# Substitutions in a minibinder against a DUF6265 family protein

The target is a DUF6265 family protein from Phenylobacterium.

Target sequence: MLIAAIAAAALCASDADVAAFEWMSGTWIAERPGGAIVRETWTASNGRAMTGVGQTVREGRPAVTEFMTITAEPAGITFTAYPEGQEKTAFVLRPGGGEGAVFENLAHDFPQRVIYRPCGADLCARIEGRVNGEPKGEDWRFRRVGPPNGALPPQN

Starting binder: MDEEFEKFLKLLREYAKKDPELIFRLMQEVNDEFADKEDINPDDIIKEIGKKLEAYEAKQKKD

In silico complex, binder last:
């Protein structure tokens, strides 16, 4: 592939790009088949970074917790996941896509894409990729709970 | 970062279960501290959150 494609990827990061994810701030809950409750909490976008914590709780099993960031980095706006017991994995924002965000790492086993988009008042999340050449994916529809955290800091 | 990160994850898991509101507040405080900084490294964010969690843990053990 041509050298020009590499240079284009390096030009995508900016403070405004991270600020575009402020709509994700707050606490979000999804109920899953089999009775799992998934919560994701994201801080307000302060221009350069967001941090998130995901937690999955299922009756009779230990909670599983994941730390995440969205940061402005030289390679582009980057979603980084720090799952329990696994190596961190970074996914770089793809250009385009309208109101949502598609973060991609084609070298990862699964997923290769992490997707967040608004869906009405909800947050729709998806992971997807190929496993042994077959497309695979999983979707969450998160409902917001409580006010957006950190979106409106105290004036005092 | 290996040892400090492992400690961070241990505390994060513990307090995410026990006091999710604390985790959110500490993350917001740290995010605000980095609001105008350039080229933020996620590891620096993690280190600062970890420091706040350790300070909170130390306060709780005295009580």
């Amino acid at each position: 592939m041509l050298i020009a494609a590499i240079a284009a990827a390096a030009l995508c990061a900016s403070d405004a790009d991270v600020a575009a994810f402020e709509w994700m701030s707050g606490t979000w809950i999804a109920e899953r088949p089999g009775g799992a409750i998934v919560r994701e909490t994201w801080t307000a976008s302060n221009g350069r970074a967001m941090t998130g914590v995901g937690q999955t709780v299922r009756e009779g099993r230990p909670a599983v917790t994941e730390f995440m960031t969205i940061t402005a980095e030289p390679a582009g706006i980057t979603f980084t996941a720090y799952p329990e017991g696994q190596e961190k994995t970074a996914f770089v924002l793809r250009p385009g896509g309208g109101e949502g965000a598609v973060f991609e790492n084609l070298a990862h086993d699964f997923p290769q894409r992490v997707i967040y988009r608004p869906c009405g008042a909800d947050l729709c999340a998806r992971i997807e990729g190929r496993v042994n050449g077959e497309p695979k994916g999983e979707d969450w529809r998160f409902r917001r709970v409580g006010p957006p955290n950190g979106a409106l800091p105290p004036q005092n | 970062m290996d040892e400090e990160f492992e400690k961070f994850l241990k505390l994060l898991r513990e307090y995410a279960k026990k006091d999710p509101e604390l985790i959110f507040r500490l993350m917001q405080e740290v995010n605000d501290e980095f609001a105008d900084k350039e080229d933020i490294n996620p590891d620096d964010i993690i280190k600062e959150i970890g420091k706040k969690l350790e300070a909170y843990e130390a306060k709780q053990k005295k009580d």

All structures and effects described here are computed, based on evaluating predicted binding interfaces, and none is measured.

## I49L

The I49L mutant is predicted to bind more weakly than the starting binder, which remains the parent sequence. In the binder's third helix, I49 rests against target F67, whereas leucine finds no stable contact. The side chains are isomers, so branching pattern probably matters here as well as hydrophobicity.

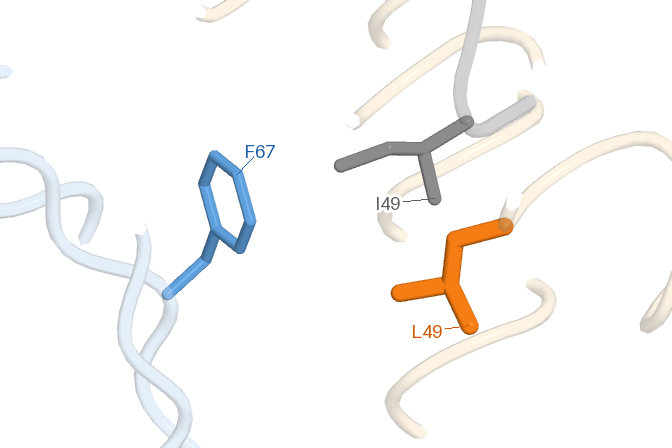
I49L near target F67, with the old side chain in gray, the new one in orange and target residues in blue. Here and below, any dashes link polar atoms that lie close in one sampled model; some don't hold up in repeat predictions, and the text doesn't count them.

## R13Y

R13Y leaves predicted affinity about the same and is not kept. In the binder's first helix, R13 forms a salt bridge with target E84. Tyrosine gives that up, but lies against target T65, E66 and E84 and hydrogen-bonds to the backbone of F67 and Y82. The binder also shifts position. The new interactions may simply offset the lost charge pair.

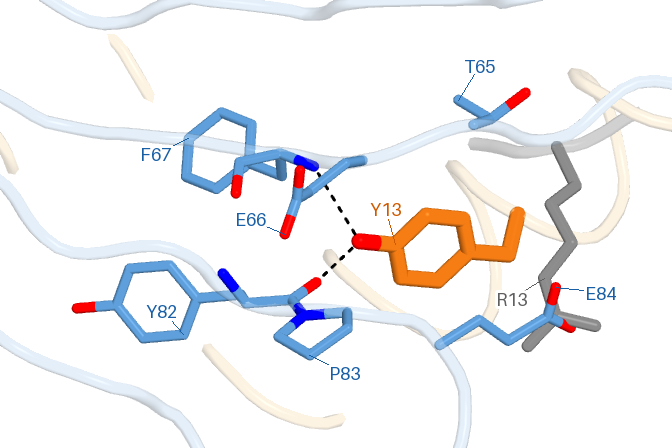
R13Y with target T65, F67, Y82 and E84.

## N31I

N31I brings a large predicted gain and becomes the parent sequence. In the binder's second helix, N31 touches target T43 and hydrogen-bonds to the backbone of A44 and A49. Isoleucine cannot make those side-chain bonds, but it nestles among target T43, N46, A49, M50 and T51, with a backbone hydrogen bond to N46. Binder E38, I40 and P42 also gain contacts.

Burying a nonpolar side chain here appears to be worth more than the asparagine's hydrogen bonds, which have to compete with water.

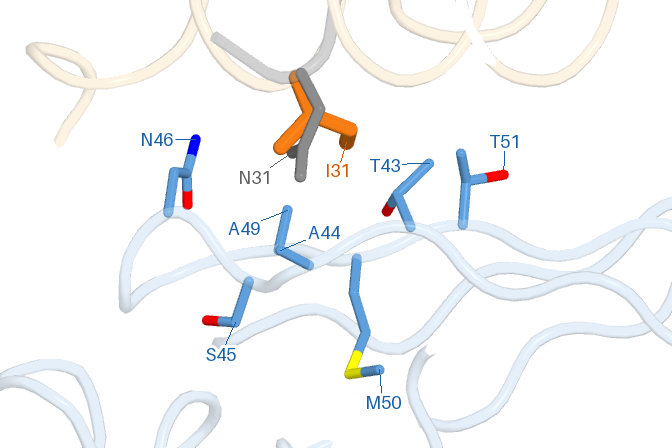
N31I with target T43, A44, N46, A49, M50 and T51.

## L9V, K17S and F34Y

Together, L9V, K17S and F34Y probably lower predicted affinity, so the parent sequence stands. In the first helix, the shorter V9 loses leucine's contact with target E84, while S17 hydrogen-bonds to target Q55, which lysine only grazed. Either aromatic residue at binder position 34 merely brushes target N46. The substitutions' separate effects are unknown.

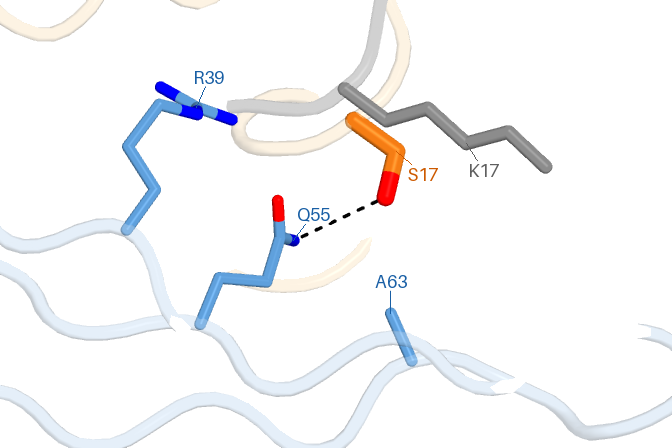
K17S with target R39, Q55 and A63.

## F24T

With F24T, predicted affinity decreases, and the substitution is dropped. Both side chains at this second-helix position meet target T41, although binder P42 loses contact with target T80. The contacts offer little explanation, but a small polar threonine plausibly covers less surface than a phenyl ring.

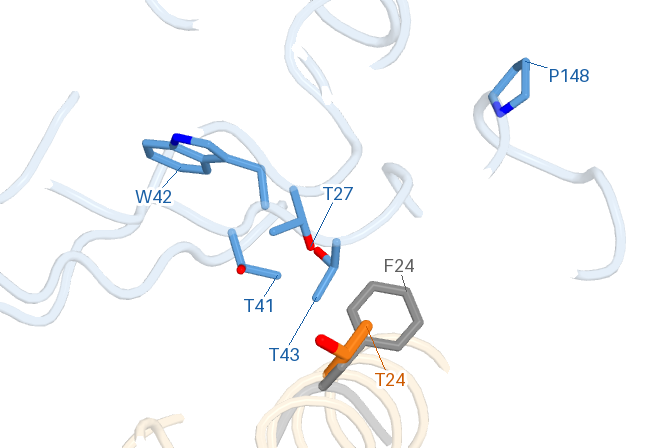
F24T with target T41, T43 and P148.

## P20K

P20K causes a large predicted loss and is discarded. Binder P20, early in the second helix, only skims target R39. Lysine reaches target V57 and the binder shifts, separating binder I31 from target N46 and breaking the backbone hydrogen bond between binder E38 and target R48. Proline's rigidity may help position the helix.

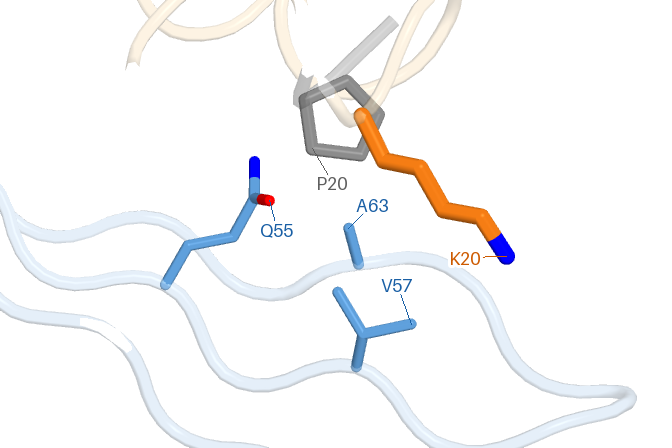
P20K with target Q55, V57 and A63, showing the old binder overlaid on the new pose.

## P42R

The P42R mutant is much less likely to bind, by the model, and is not retained. Early in the third helix, P42 sits against target T69, T71, T80 and Y82. Arginine adds a salt bridge to target E73 and a hydrogen bond to T80, but leaves Y82 and brings positive charge near K88. Neighbouring binder D43 loses its hydrogen bonds to Y82 and its salt bridge to K88. A long side chain seems to disrupt an arrangement that compact proline supports.

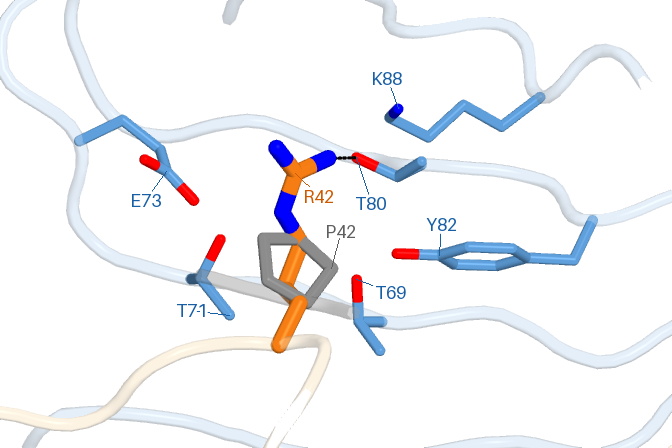
P42R with target T69, T71, E73, T80, Y82 and K88.

## I31V

I31V gives a predicted loss, so isoleucine stays. Valine still meets target T43, M50 and T51, but loses A49 and N46, including the backbone hydrogen bond. Both residues are nonpolar and beta-branched, suggesting that isoleucine's extra carbon helps fill the site.

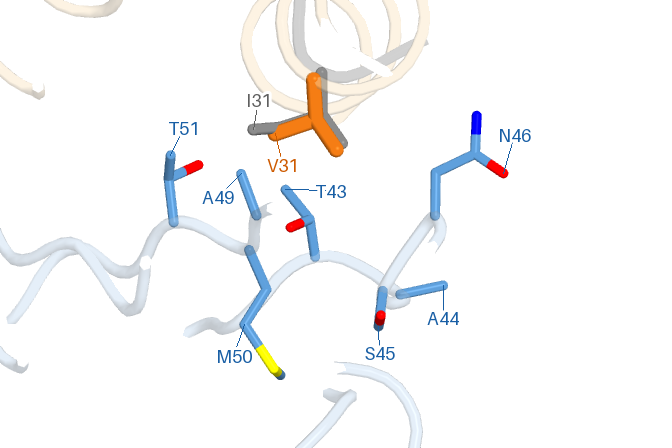
I31V with target T43, N46, A49, M50 and T51.

## E21L, A35N and P42M

The mutant combining E21L, A35N and P42M is predicted to bind far more weakly and is set aside. Binder position 21 has no lasting target contact before or after, and N35 sits more firmly against target N46 than alanine did. M42 keeps target T69 and T71 but loses T80 and Y82, while binder D43 loses its backbone hydrogen bond to Y82. This echoes P42R, though the methionine's effect is not isolated.

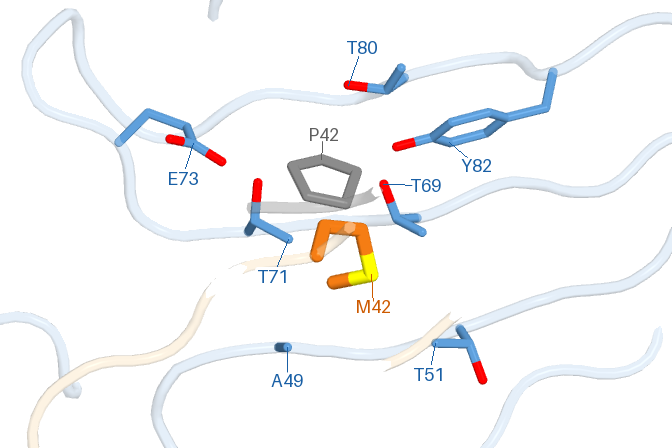
P42M with target T69, T71, T80 and Y82.

## P20L

Predicted affinity falls with P20L, and proline is retained. Leucine makes only glancing contacts with target R39, T41, V53 and L152, and binder I31 loses target T43. Both replacements at position 20 disturb I31, which supports the idea that proline acts through helix placement.

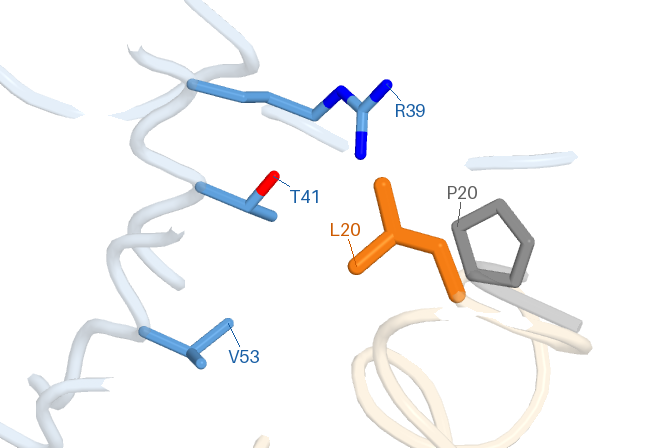
P20L with target R39, T41 and V53.

## F5L, A16V and R25A

F5L, A16V and R25A together yield a predicted gain, and this mutant becomes the parent sequence. In the first helix, L5 preserves phenylalanine's contact with target Y82, and V16 settles against target T65, where alanine only brushed R39 and Q55. Binder position 25 makes no consistent contact with either side chain.

Elsewhere, binder L9 gains target F67, and binder F24 gains target V53. Better nonpolar packing is a plausible explanation, but no single substitution can be credited.

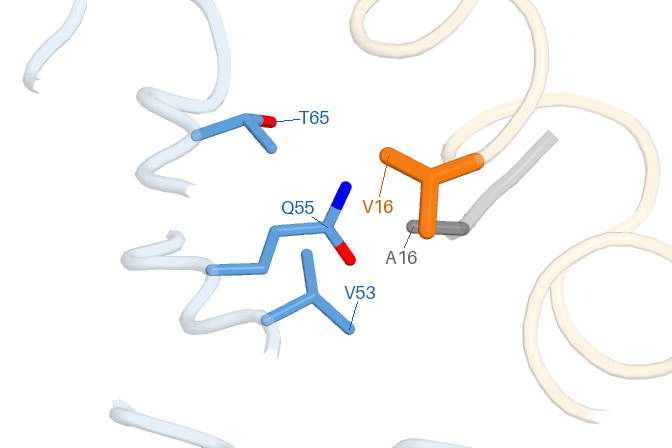
A16V with target V53, Q55 and T65.

## L12Q, M27L and I40A

Combining L12Q, M27L and I40A produces a large predicted loss, leaving the parent sequence unchanged. Binder Q12 trades target F67 for V53, T65 and a hydrogen bond to the G54 backbone. In the second helix, M27 spans target T43, T51, G52 and V53, but leucine keeps only V53. In the binder's loop, A40 swaps target A49 for T71. Methionine's flexible reach may suit these strands, although any of the substitutions could contribute.

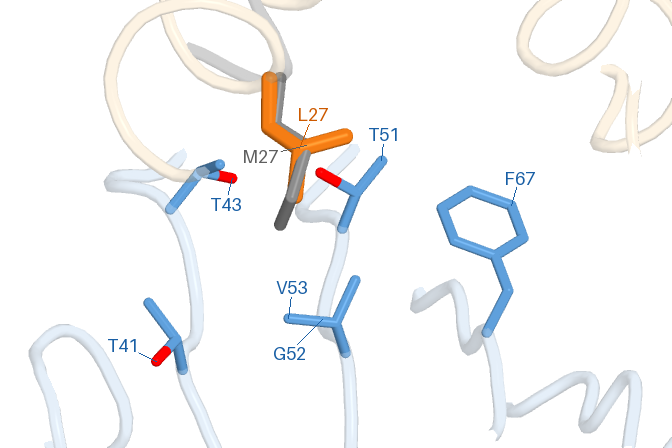
M27L with target T43, T51, G52 and V53.

## K17D, I23V and F24T

The K17D, I23V and F24T mutant is less likely to bind, by the model, and is not adopted. Binder D17 exchanges contact with target A63 for a hydrogen bond to Q55. In the second helix, V23 loses target F67, and T24 keeps target T41 but loses V53 and P148. Shrinking these side chains probably thins the packing, consistent with the earlier result for F24T alone.

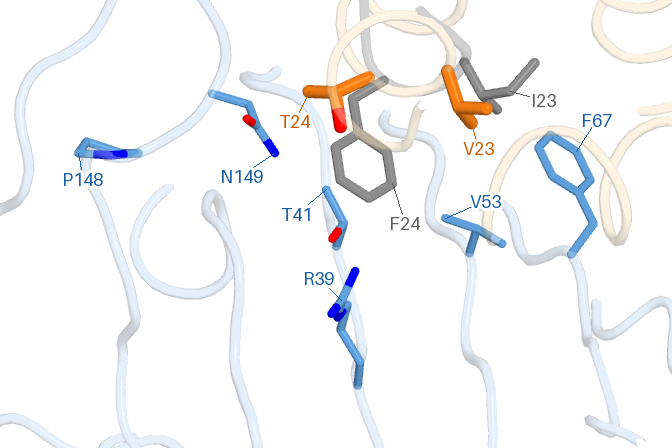
F24T and I23V with target T41, V53, F67 and P148.

## R13Q, I40V and D43Q

R13Q, I40V and D43Q jointly decrease predicted affinity and are not carried forward. Binder Q13 loses target F67, and V40 has only a light touch on target R48 and A49. Binder Q43 keeps the backbone hydrogen bond to target Y82, but lacks aspartate's side-chain bond to it and, being neutral, the salt bridge to K88. Each loss could play a part.

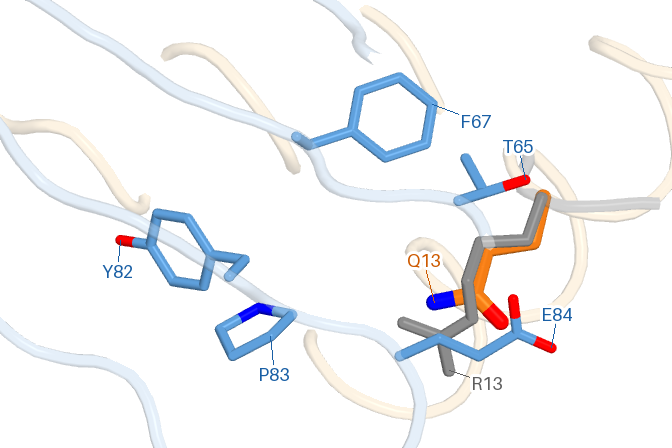
R13Q with target T65, F67, Y82 and E84.

## L5T, L9D and L12K

The mutant carrying L5T, L9D and L12K is predicted to bind more weakly, so the leucines remain. Binder T5 loses target Y82, and D9 loses both F67 and Y82, while K12 still lies against F67. Binder R13 regains its salt bridge to target E84. Polar and charged groups on this face of the first helix are probably poorer partners for the target's aromatic rings.

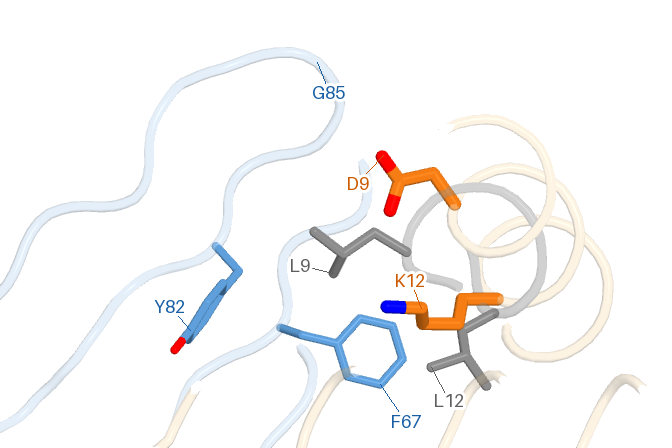
L9D and L12K with target F67, Y82 and G85.

## R13I

R13I makes essentially no difference to predicted affinity, and the parent sequence keeps arginine. Isoleucine contacts the same target residues, T65, F67 and E84, though binder V16 and P42 lose some packing. As with R13Y, positive charge at this position appears dispensable.

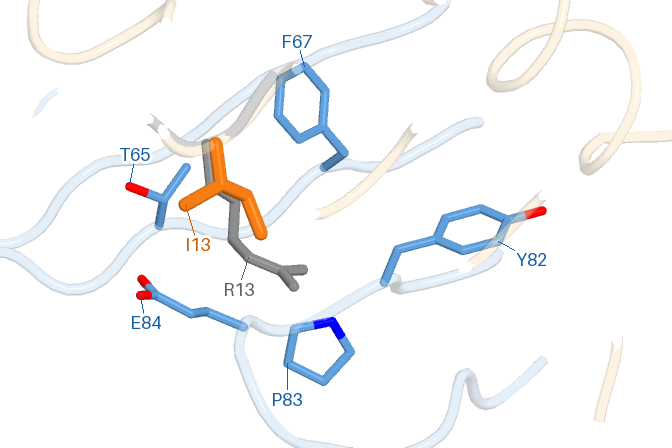
R13I with target T65, F67 and E84.

## V16H, I31N and I40V

With V16H, I31N and I40V, predicted affinity drops sharply, and the mutant is rejected. Binder H16 moves from target T65 to V53 and Q55, while V40 loses target A49 but gains T71 and a backbone hydrogen bond with A72. Binder N31 restores the bonds to the target's A44 and A49 backbone, giving up T43, N46, M50 and T51. Given the effect of N31I alone, this reversal likely explains much of the loss.

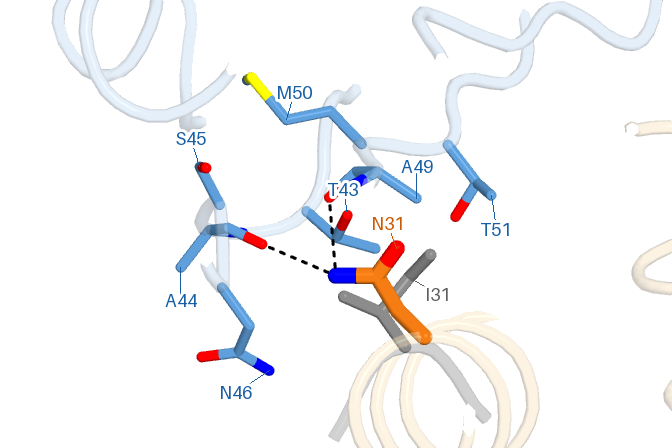
I31N with target T43, A44, N46, A49, M50 and T51.

## The final design

The best design carries F5L, A16V, R25A and N31I. It is predicted to bind far more tightly than the starting binder, and its interface is modelled with confidence.

Final binder: MDEELEKFLKLLREYVKKDPELIFALMQEVIDEFADKEDINPDDIIKEIGKKLEAYEAKQKKD

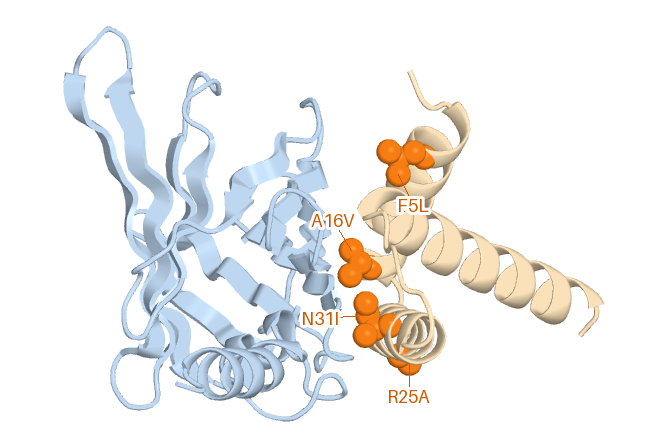
The final complex, with the target in pale blue, the binder in pale orange and side chains that differ from the start as orange spheres.

## What this target wants from a binder

The predictions favor well-fitted nonpolar side chains across the target's strands and adjoining loops. The clearest case is binder position 31, where isoleucine outperforms valine and asparagine among target T43, N46, A49, M50 and T51. Nearby, the model favors a large aromatic at 24 and, less certainly, methionine at 27.

Target F67 and Y82 are covered by binder L5, L9, L12, I23 and I46, with V16 on target T65, and the predictions favor keeping this face hydrophobic. They also prefer isoleucine to leucine at 49. Position 13 is tolerant, accepting arginine, tyrosine or isoleucine.

Prolines at binder positions 20 and 42 are favored, as is, on evidence from combined changes, an aspartate at 43 that engages target Y82 and K88. The predictions argue against replacing those prolines with long side chains, shrinking the central nonpolar residues, or trading close packing for a new hydrogen bond or salt bridge.